The target is a bacterial RelE/StbE family addiction module toxin.

Target sequence: MAWSIEFTPRAAKSFRKLDKPVQKQISKFLREVAELDDPRVRGKGLVADKSGLWRWRVGDYRVIVSILDEAVVVNVIDVGHRRNIYL

Starting antibody Fv, numbered sequentially along each chain: VH: QVQLVQSGAEVKETGESLNISCKVSGNYYGVLDISWVRQMPGNGLEWMGRIRDFLDEINYRPSFQGHVTISADKSTSTAYLQWRSLKASDTAMYYCARKMFRFSLSKNKYRITVIWGQGTMVTVSS VL: EIVMTQSPLTLPVTPGAPASISCRSSQSLLHGKRNNLLDWYLQKPGQSPQLLIYLASRRASGVPDRFSGSGSGTDFTLKISRVEAEDVGVYYCMQSLSGYDFGQGTRLEIK

Structure prediction before any mutation:
């Protein structure tokens, strides 16, 4: 698969705190996104800036990413329940 | 700094099992994403497989599928390469490697490098 | 599985002279419309490999600017503008589009 999936240290900590079924659900989603030519097709743009932050919805959970075309990297910035994500 | 520290050299006989390790040490908090690379004596580099533990994903080069097992222990940030029955042709240097990625949101800049373990020499005699 | 073919396999170079290494892939390494998933590594004698170039043309952190990469699709080149003694070792190209496949290596030697 072409896209690399990376986690910031904070996002990795948040991910580890999720229930195991939720971790599996998010992992499955990320593997599917990594196979796409453009991972943005599964998400919503949040704020207009050059880095392009994007939000994906996985059930009641949100995954905030930075998509770096120049590195072919999806960098997970934050993950959590929708009520705890304030972007 | 972050390092990949591999287990020590091994001298084994054909038919024996083996488990070698690759530990991420230093001030590192990211996900475990480790590749294993073989270098047979006098030969080039050969990717064997990759584990991305947070994604529950293990990918093997087809020629190694079924011959080795790649695994990880999240609690110790350690990846493993295992053989159930060594062959003489398994004599090689084995490296682990991890792509390191750093991104600054405020500057919209990133930095990529690859960290390699020091290698584990495995010698298998008949 | 993508076949990666390097030439030459051995490259003797006079110190200070330029050097050029070719890498060809059996399939295009272009991902999307702009990124060629081709890396270059150097393995110095007795050492682990180190990344020199990623995405065909981008220098990794700490790599001197005398190293440059170019190419697209199936044809790629690593150039060293002025070879130094510390550049001795084996150079590998590697594709990262579908799994990882290394070229067979080019041994750079000082003559």
């Amino acid at each position: 698969m072409a896209w690399s999936i990376e986690f910031t240290p904070r996002a990795a900590k948040s991910f580890r705190k999720l229930d195991k079924p939720v971790q599996k659900q998010i992992s499955k989603f990320l593997r599917e996104v990594a196979e796409l030519d453009d991972p943005r097709v599964r998400g919503k743009g949040l704020v207009a800036d050059k880095s392009g932050l994007w939000r994906w919805r996985v059930g009641d959970y949100r995954v905030i990413v930075s998509i770096l075309d120049e590195a072919v990297v999806v960098n997970v910035i934050d993950v959590g329940h929708r009520r705890n994500i304030y972007l | 700094q972050v390092q990949l520290v591999q287990s020590g050299a091994e001298v084994k006989e054909t038919g024996e099992s083996l488990n070698i390790s690759c530990k991420v040490s230093g001030n590192y908090y990211g996900v475990l994403d480790i590749s294993w690379v073989r270098q047979m004596p006098g030969n080039g580099l050969e990717w064997m497989g990759r584990i991305r533990d947070f994604l529950d994903e293990i990918n093997y080069r087809p020629s190694f599928q079924g011959h080795v097992t790649i695994s990880a222990d999240k609690s110790t940030s350690t990846a493993y390469l295992q053989w159930r029955s060594l062959k003489a042709s398994d004599t090689a240097m084995y490296y682990c490697a991890r792509k390191m990625f750093r991104f600054s949101l405020s500057k919209n800049k990133y930095r990529i490098t690859v960290i390699w373990g020091q290698g584990t020499m495995v010698t298998v005699s008949s | 599985e993508i076949v990666m073919t390097q030439s030459p396999l051995t490259l003797p170079v006079t110190p200070g002279a330029p050097a050029s290494i070719s890498c060809r892939s059996s399939q295009s390494l272009l991902h999307g419309k702009r990124n060629n998933l081709l890396d270059w590594y150097l393995q110095k004698p007795g050492q682990s490999p180190q990344l020199l170039i990623y995405l065909a043309s981008r220098r990794a952190s700490g790599v001197p600017d005398r190293f440059s990469g170019s190419g697209s699709g199936t044809d790629f080149t690593l150039k060293i503008s002025r070879v130094e003694a510390e550049d001795v070792g084996v150079y590998y190209c590697m594709q990262s589009l579908s799994g990882y496949d290394f070229g067979q290596g080019t041994r750079l030697e000082i003559k």

All structures and binding effects described here are inferred by computation rather than measured.

The first step is H:F101N (H: and L: mark the binder's heavy and light chains; target residues have no prefix). This variant is predicted to bind far less tightly than the starting design, which remains the running best. H:Phe101, in CDR-H3, rests against Glu6, Leu68, Val73 and Asn75 on the target's strands. With asparagine, no reliable complex emerges, probably because a small polar amide cannot cover the leucine and valine as the ring does.

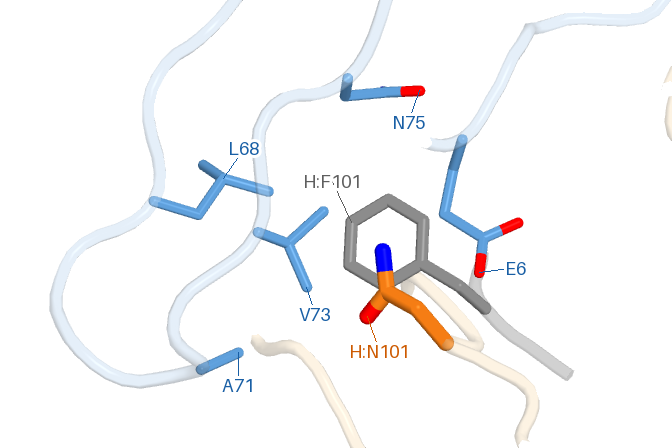
H:F101N is shown with the old side chain in gray, the new in orange, and target residues Glu6, Leu68, Val73 and Asn75 in blue. Here and below, any dashes link polar atoms that lie close in one sampled model; the text follows the consensus of the predictions, so the two can differ.

H:G30N+L:L37E amounts to a large predicted loss for binding. H:Gly30 in CDR-H1 only grazes Arg16, while L:Leu37 in CDR-L1 lies against Ala2. The variant cannot be placed with confidence. A charge beside the alanine methyl could be costly, as could losing glycine's flexibility, but the two effects cannot be separated.

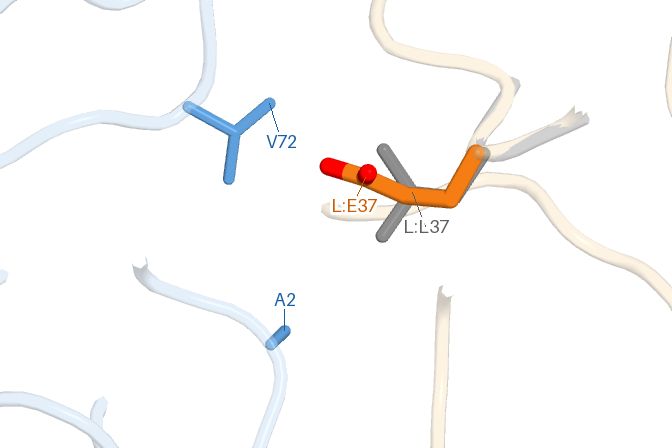
L:L37E is overlaid on the earlier design's pose, near Ala2 and Val72.

As a result of H:Y110K, computed affinity decreases. H:Tyr110 in CDR-H3 lies over the loop residues Glu70 and Ala71 and hydrogen-bonds to the Glu70 backbone. Although lysine complements the charge of this acidic loop, the variant's binding mode is uncertain, suggesting that the tyrosine's shape and hydroxyl matter more.

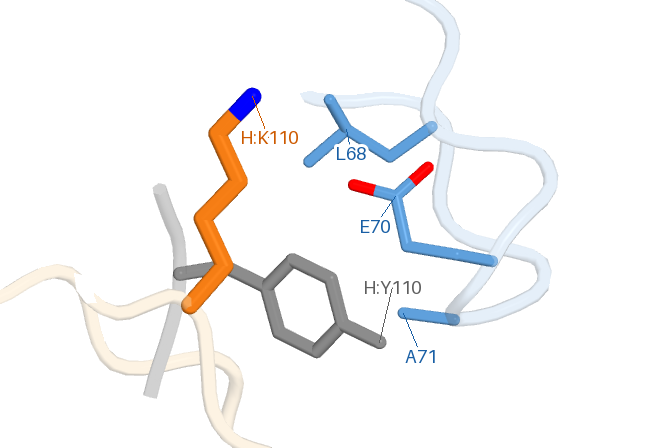
H:Y110K appears with Leu68, Glu70 and Ala71.

The H:F101T+L:H31D variant is expected to bind much more weakly than the running best. It removes both the phenyl ring over the target's strands and the CDR-L1 histidine that meets Ala2 and Trp3, and no dependable pose remains. The first step suggests that losing H:Phe101 could suffice, leaving the aspartate's contribution unknown.

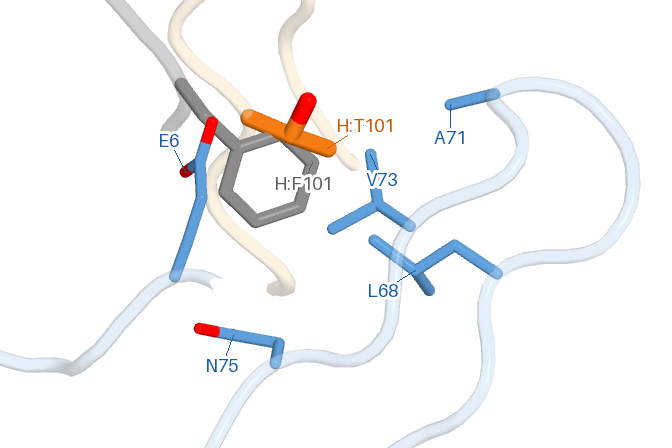
H:F101T is shown among Glu6, Leu68, Val73 and Asn75.

H:F103Y+L:R58K is a predicted gain for binding, and both mutations enter the running best. In CDR-H3, H:Phe103 only brushes Leu68 and Asn75, whereas tyrosine settles against Leu68. In CDR-L2, lysine keeps the arginine's contact with Glu70 but loses its salt bridge. Closer aromatic packing may outweigh that loss, though neither mutation is tested alone.

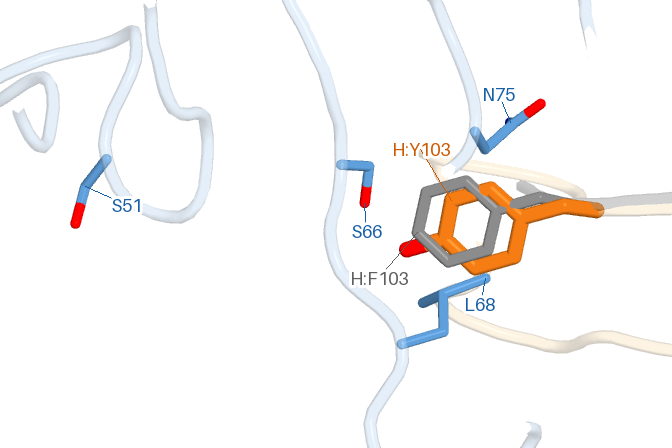
H:F103Y appears with Ser51, Ser66, Leu68 and Asn75.

With H:L55I+L:L55Y, modelled affinity falls sharply. In CDR-H2, isoleucine retains the leucine's contacts with Ser27, Leu30 and Arg31 but no longer reaches Ile5. In CDR-L2, tyrosine adds a hydrogen bond to the Ala71 backbone and gives up Val72. Elsewhere, L:Asn35 gains contact with Glu70, but L:Arg34 loses its salt bridge to that residue and L:Leu37 leaves Ala2. Poorer nonpolar fit at either site could be responsible.

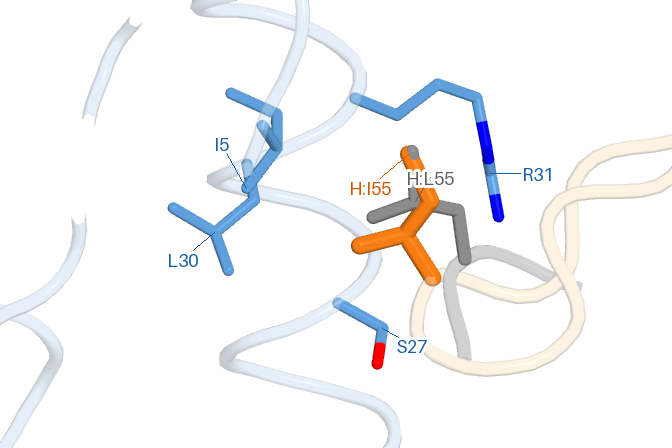
H:L55I is shown beside Ile5, Ser27, Leu30 and Arg31.

The H:Y29D variant is predicted to bind more tightly and becomes the running best. Both side chains touch Pro9 from CDR-H1, so the contact changes lie elsewhere. H:Phe54 gains Ala12, Phe15 and Arg16, while H:Val31 loses Phe7 and H:Leu55 loses its packing against Ser27 and Arg31. An acidic residue plausibly suits the helix bearing Arg16, and its smaller size may let the neighboring loop reseat.

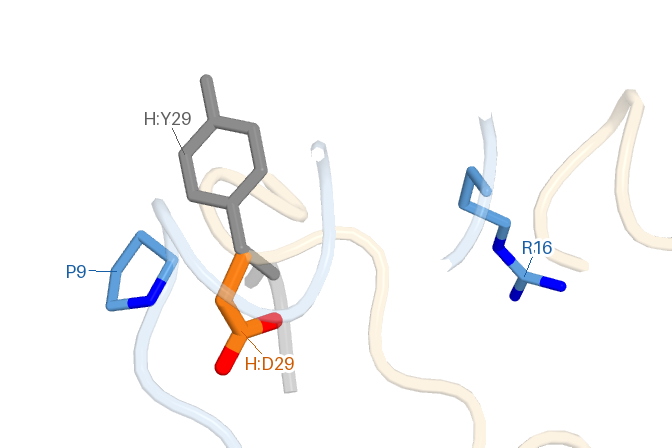
H:Y29D appears with Pro9 and Arg16.

H:R52L registers as a computed loss for binding. H:Arg52 in CDR-H2 reaches the target's N-terminal Met1, whereas leucine finds no lasting partner, perhaps because it is too short. H:Leu55 recovers Ser27, but H:Phe54 loses Arg16 and L:His31 loses Trp3.

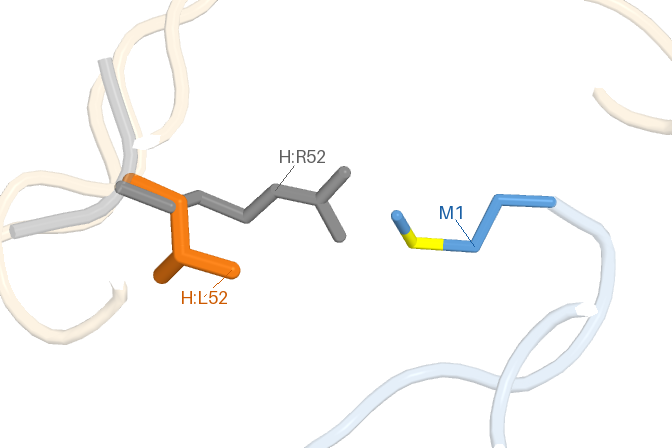
H:R52L is shown near Met1.

As a result of H:F54M, predicted affinity increases, and the mutation is carried forward. Methionine preserves this CDR-H2 position's contacts with Phe7, Ala12 and Phe15 and its backbone hydrogen bond to Ser27, shedding only Arg16. A flexible nonpolar chain may fit this patch more comfortably than a rigid ring, but the contacts alone do not explain the gain.

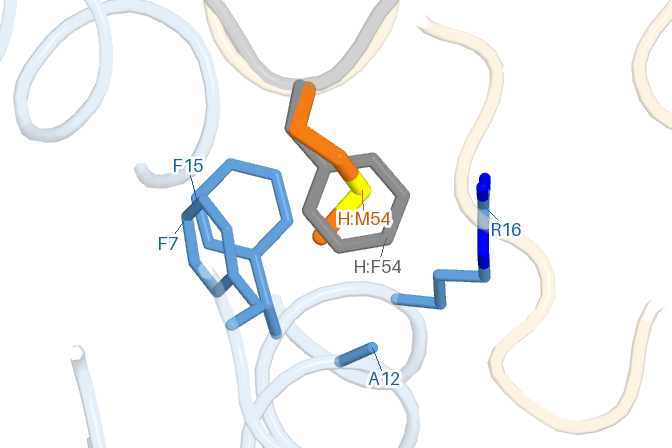
H:F54M appears among Phe7, Ala12, Phe15 and Arg16.

The H:D29R variant is modelled as binding less tightly than the running best. Aspartate sits against Pro9, while arginine merely skims Pro9, Ala12 and Arg16, and neighboring H:Tyr28 also loses Pro9. A salt bridge from H:Arg98 to Glu6 and a hydrogen bond from H:Tyr110 to the Glu70 backbone return without compensating. Aspartate thus outperforms both tyrosine and arginine, consistent with a preference for small size or negative charge.

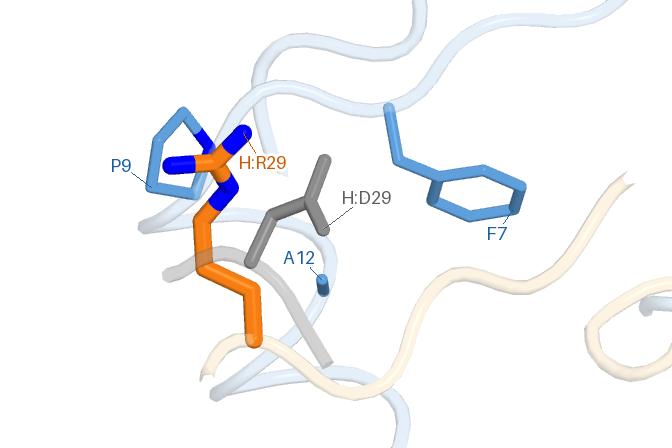
H:D29R is shown with Phe7, Pro9 and Ala12.

H:K99E comes out as a large loss for predicted binding. H:Lys99 in CDR-H3 makes only glancing contact with Ser4 and Glu6, yet the glutamate variant has no well-defined placement on the target. Repulsion from Glu6 is a reasonable inference, since charges interact without close packing, although a change in loop shape is also possible.

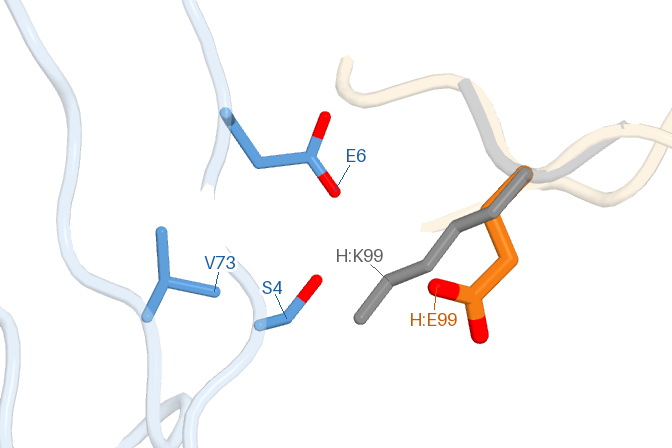
H:K99E is overlaid on the earlier design's pose, near Ser4, Glu6 and Val73.

When H:F101N is repeated on the current running best, computed affinity drops steeply. This time a complex can be modelled, in which asparagine keeps Glu6 and Val73 but loses Leu68 and Asn75. H:Tyr28 also leaves Pro9, while H:Tyr110 regains its hydrogen bond to the Glu70 backbone. The accumulated mutations apparently do not relieve the need for a broad nonpolar side chain here.

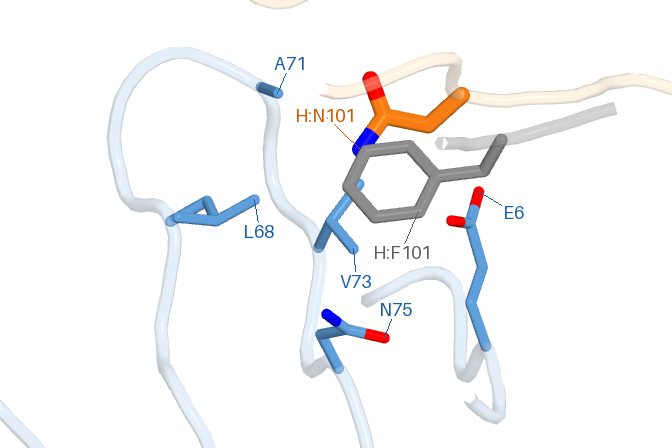
H:F101N appears with Glu6, Leu68, Val73 and Asn75.

The L:N35R variant is predicted to bind about as tightly as the running best and is not retained. L:Asn35 in CDR-L1 hydrogen-bonds to the Asp69 backbone and touches Val72. Arginine keeps both interactions, contacts Glu70 and bonds to its backbone, and H:Leu55 picks up Met1. The cost of ordering and desolvating a long charged side chain may cancel these additions.

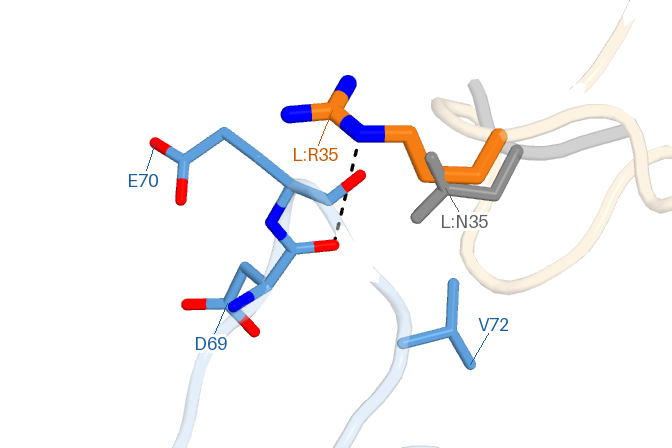
L:N35R is shown beside Asp69, Glu70 and Val72.

L:L55F is essentially neutral for modelled binding, so the running best stands. Leucine covers Ala71 and Val72, and phenylalanine only Ala71. CDR-L1 also changes partners: L:Asn35 loses Asp69 and Val72, and L:Leu37 loses Ala2, while L:His31 gains Val72 and L:Arg34 gains Trp3 and a hydrogen bond to the Asp37 backbone. These exchanges appear to balance.

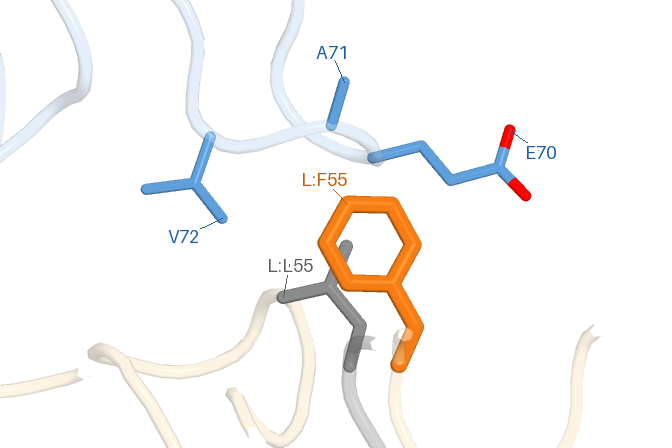
L:L55F appears with Glu70, Ala71 and Val72.

As a result of H:K99V+H:Y103W, expected affinity decreases. Valine lacks even the lysine's light contact with Ser4 and Glu6. Tryptophan keeps the tyrosine's hold on Ser66 and Leu68 and extends to Ile77, while H:Tyr110 bonds to the Glu70 backbone and L:Arg34 forms a salt bridge with Asp69. Losing the positive charge near Glu6 may outweigh these gains, in keeping with H:K99E, but the bulkier ring could also contribute.

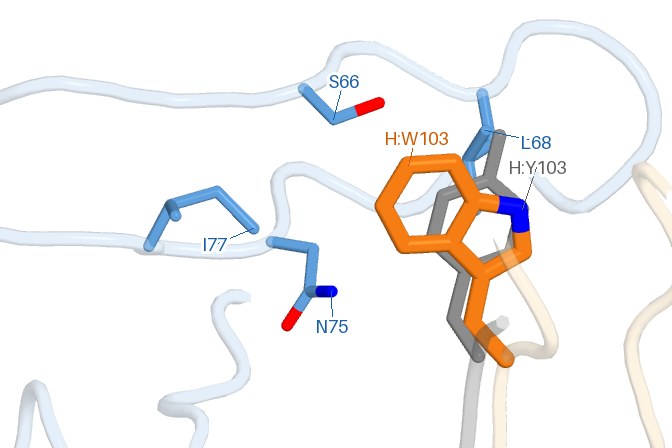
H:Y103W is shown with Ser66, Leu68, Asn75 and Ile77.

The H:Y103R+L:K58L variant is predicted to bind less tightly than the running best. Arginine abandons the tyrosine's packing against Ser66 and Leu68, and L:His31 loses Trp3. At the light-chain site, lysine and leucine alike scarcely reach Glu70. The contacts point toward the missing aromatic ring, although removing a positive charge near the acidic loop may matter too.

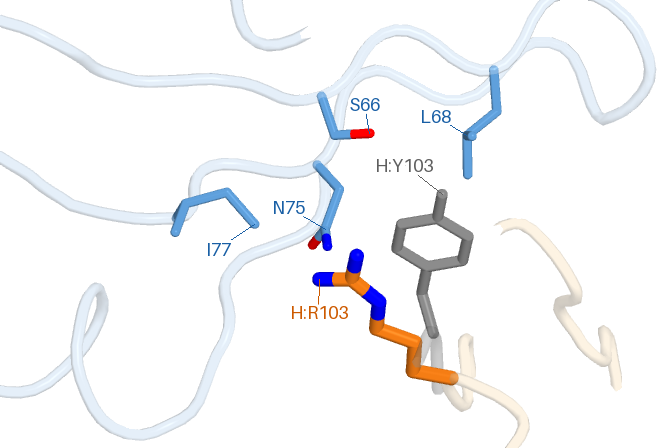
H:Y103R appears near Ser66, Leu68, Asn75 and Ile77.

H:V31L is a computed loss for binding. H:Val31 in CDR-H1 sits at the fringe of Ala12 and Arg16, whereas leucine presses against Phe7 and Ala12. H:Leu55 also gains Phe7, but H:Tyr28 loses Pro9. The larger side chain may make its contacts at the price of displacing its own loop.

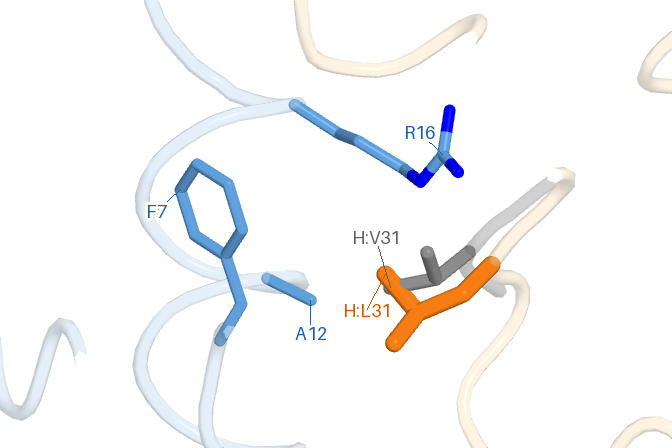
H:V31L is shown with Phe7, Ala12 and Arg16.

The best design overall carries H:Y29D+H:F54M+H:F103Y+L:R58K. It is predicted to bind far better than the starting design, and its interface is modelled with confidence.

Final sequence: VH: QVQLVQSGAEVKETGESLNISCKVSGNYDGVLDISWVRQMPGNGLEWMGRIRDMLDEINYRPSFQGHVTISADKSTSTAYLQWRSLKASDTAMYYCARKMFRYSLSKNKYRITVIWGQGTMVTVSS VL: EIVMTQSPLTLPVTPGAPASISCRSSQSLLHGKRNNLLDWYLQKPGQSPQLLIYLASKRASGVPDRFSGSGSGTDFTLKISRVEAEDVGVYYCMQSLSGYDFGQGTRLEIK

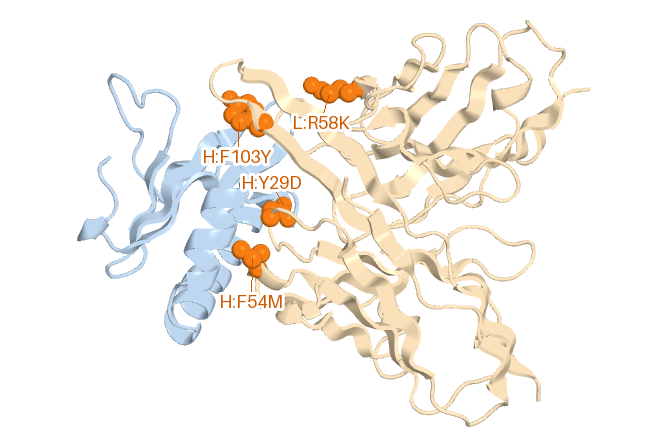
The whole final complex shows the target in pale blue and the binder in pale orange, with side chains that differ from the start as orange spheres.

Against this target, the predictions favor a binder that covers two nonpolar patches. On the strands around Leu68 and Val73, they favor aromatic rings, above all H:Phe101, with H:Tyr103 alongside, though the tyrosine's benefit is seen only together with L:R58K. On the patch formed by Ile5, Phe7, Ala12, Phe15 and Leu30, they favor the flexible H:Met54 beside H:Leu55. Around these patches, the preferred design keeps the ring of H:Tyr110 over Glu70 and Ala71, the long side chain of H:Arg52, and L:His31 and L:Leu37 against the target's N-terminal residues. L:Asn35 tolerates arginine and L:Leu55 tolerates phenylalanine, without predicted gain.

The predictions also favor complementary charge: a small acid, H:Asp29, toward the helix bearing Arg16, and a base, H:Lys99, near Glu6. In the final model, H:Asp53 and H:Asp56 pair with Arg16 and Lys24, respectively, though no step tests them. The changes to avoid are small polar replacements for H:Phe101, charge reversal at H:Asp29 or H:Lys99, and extra bulk at H:Val31, where added contacts come with weaker predicted binding.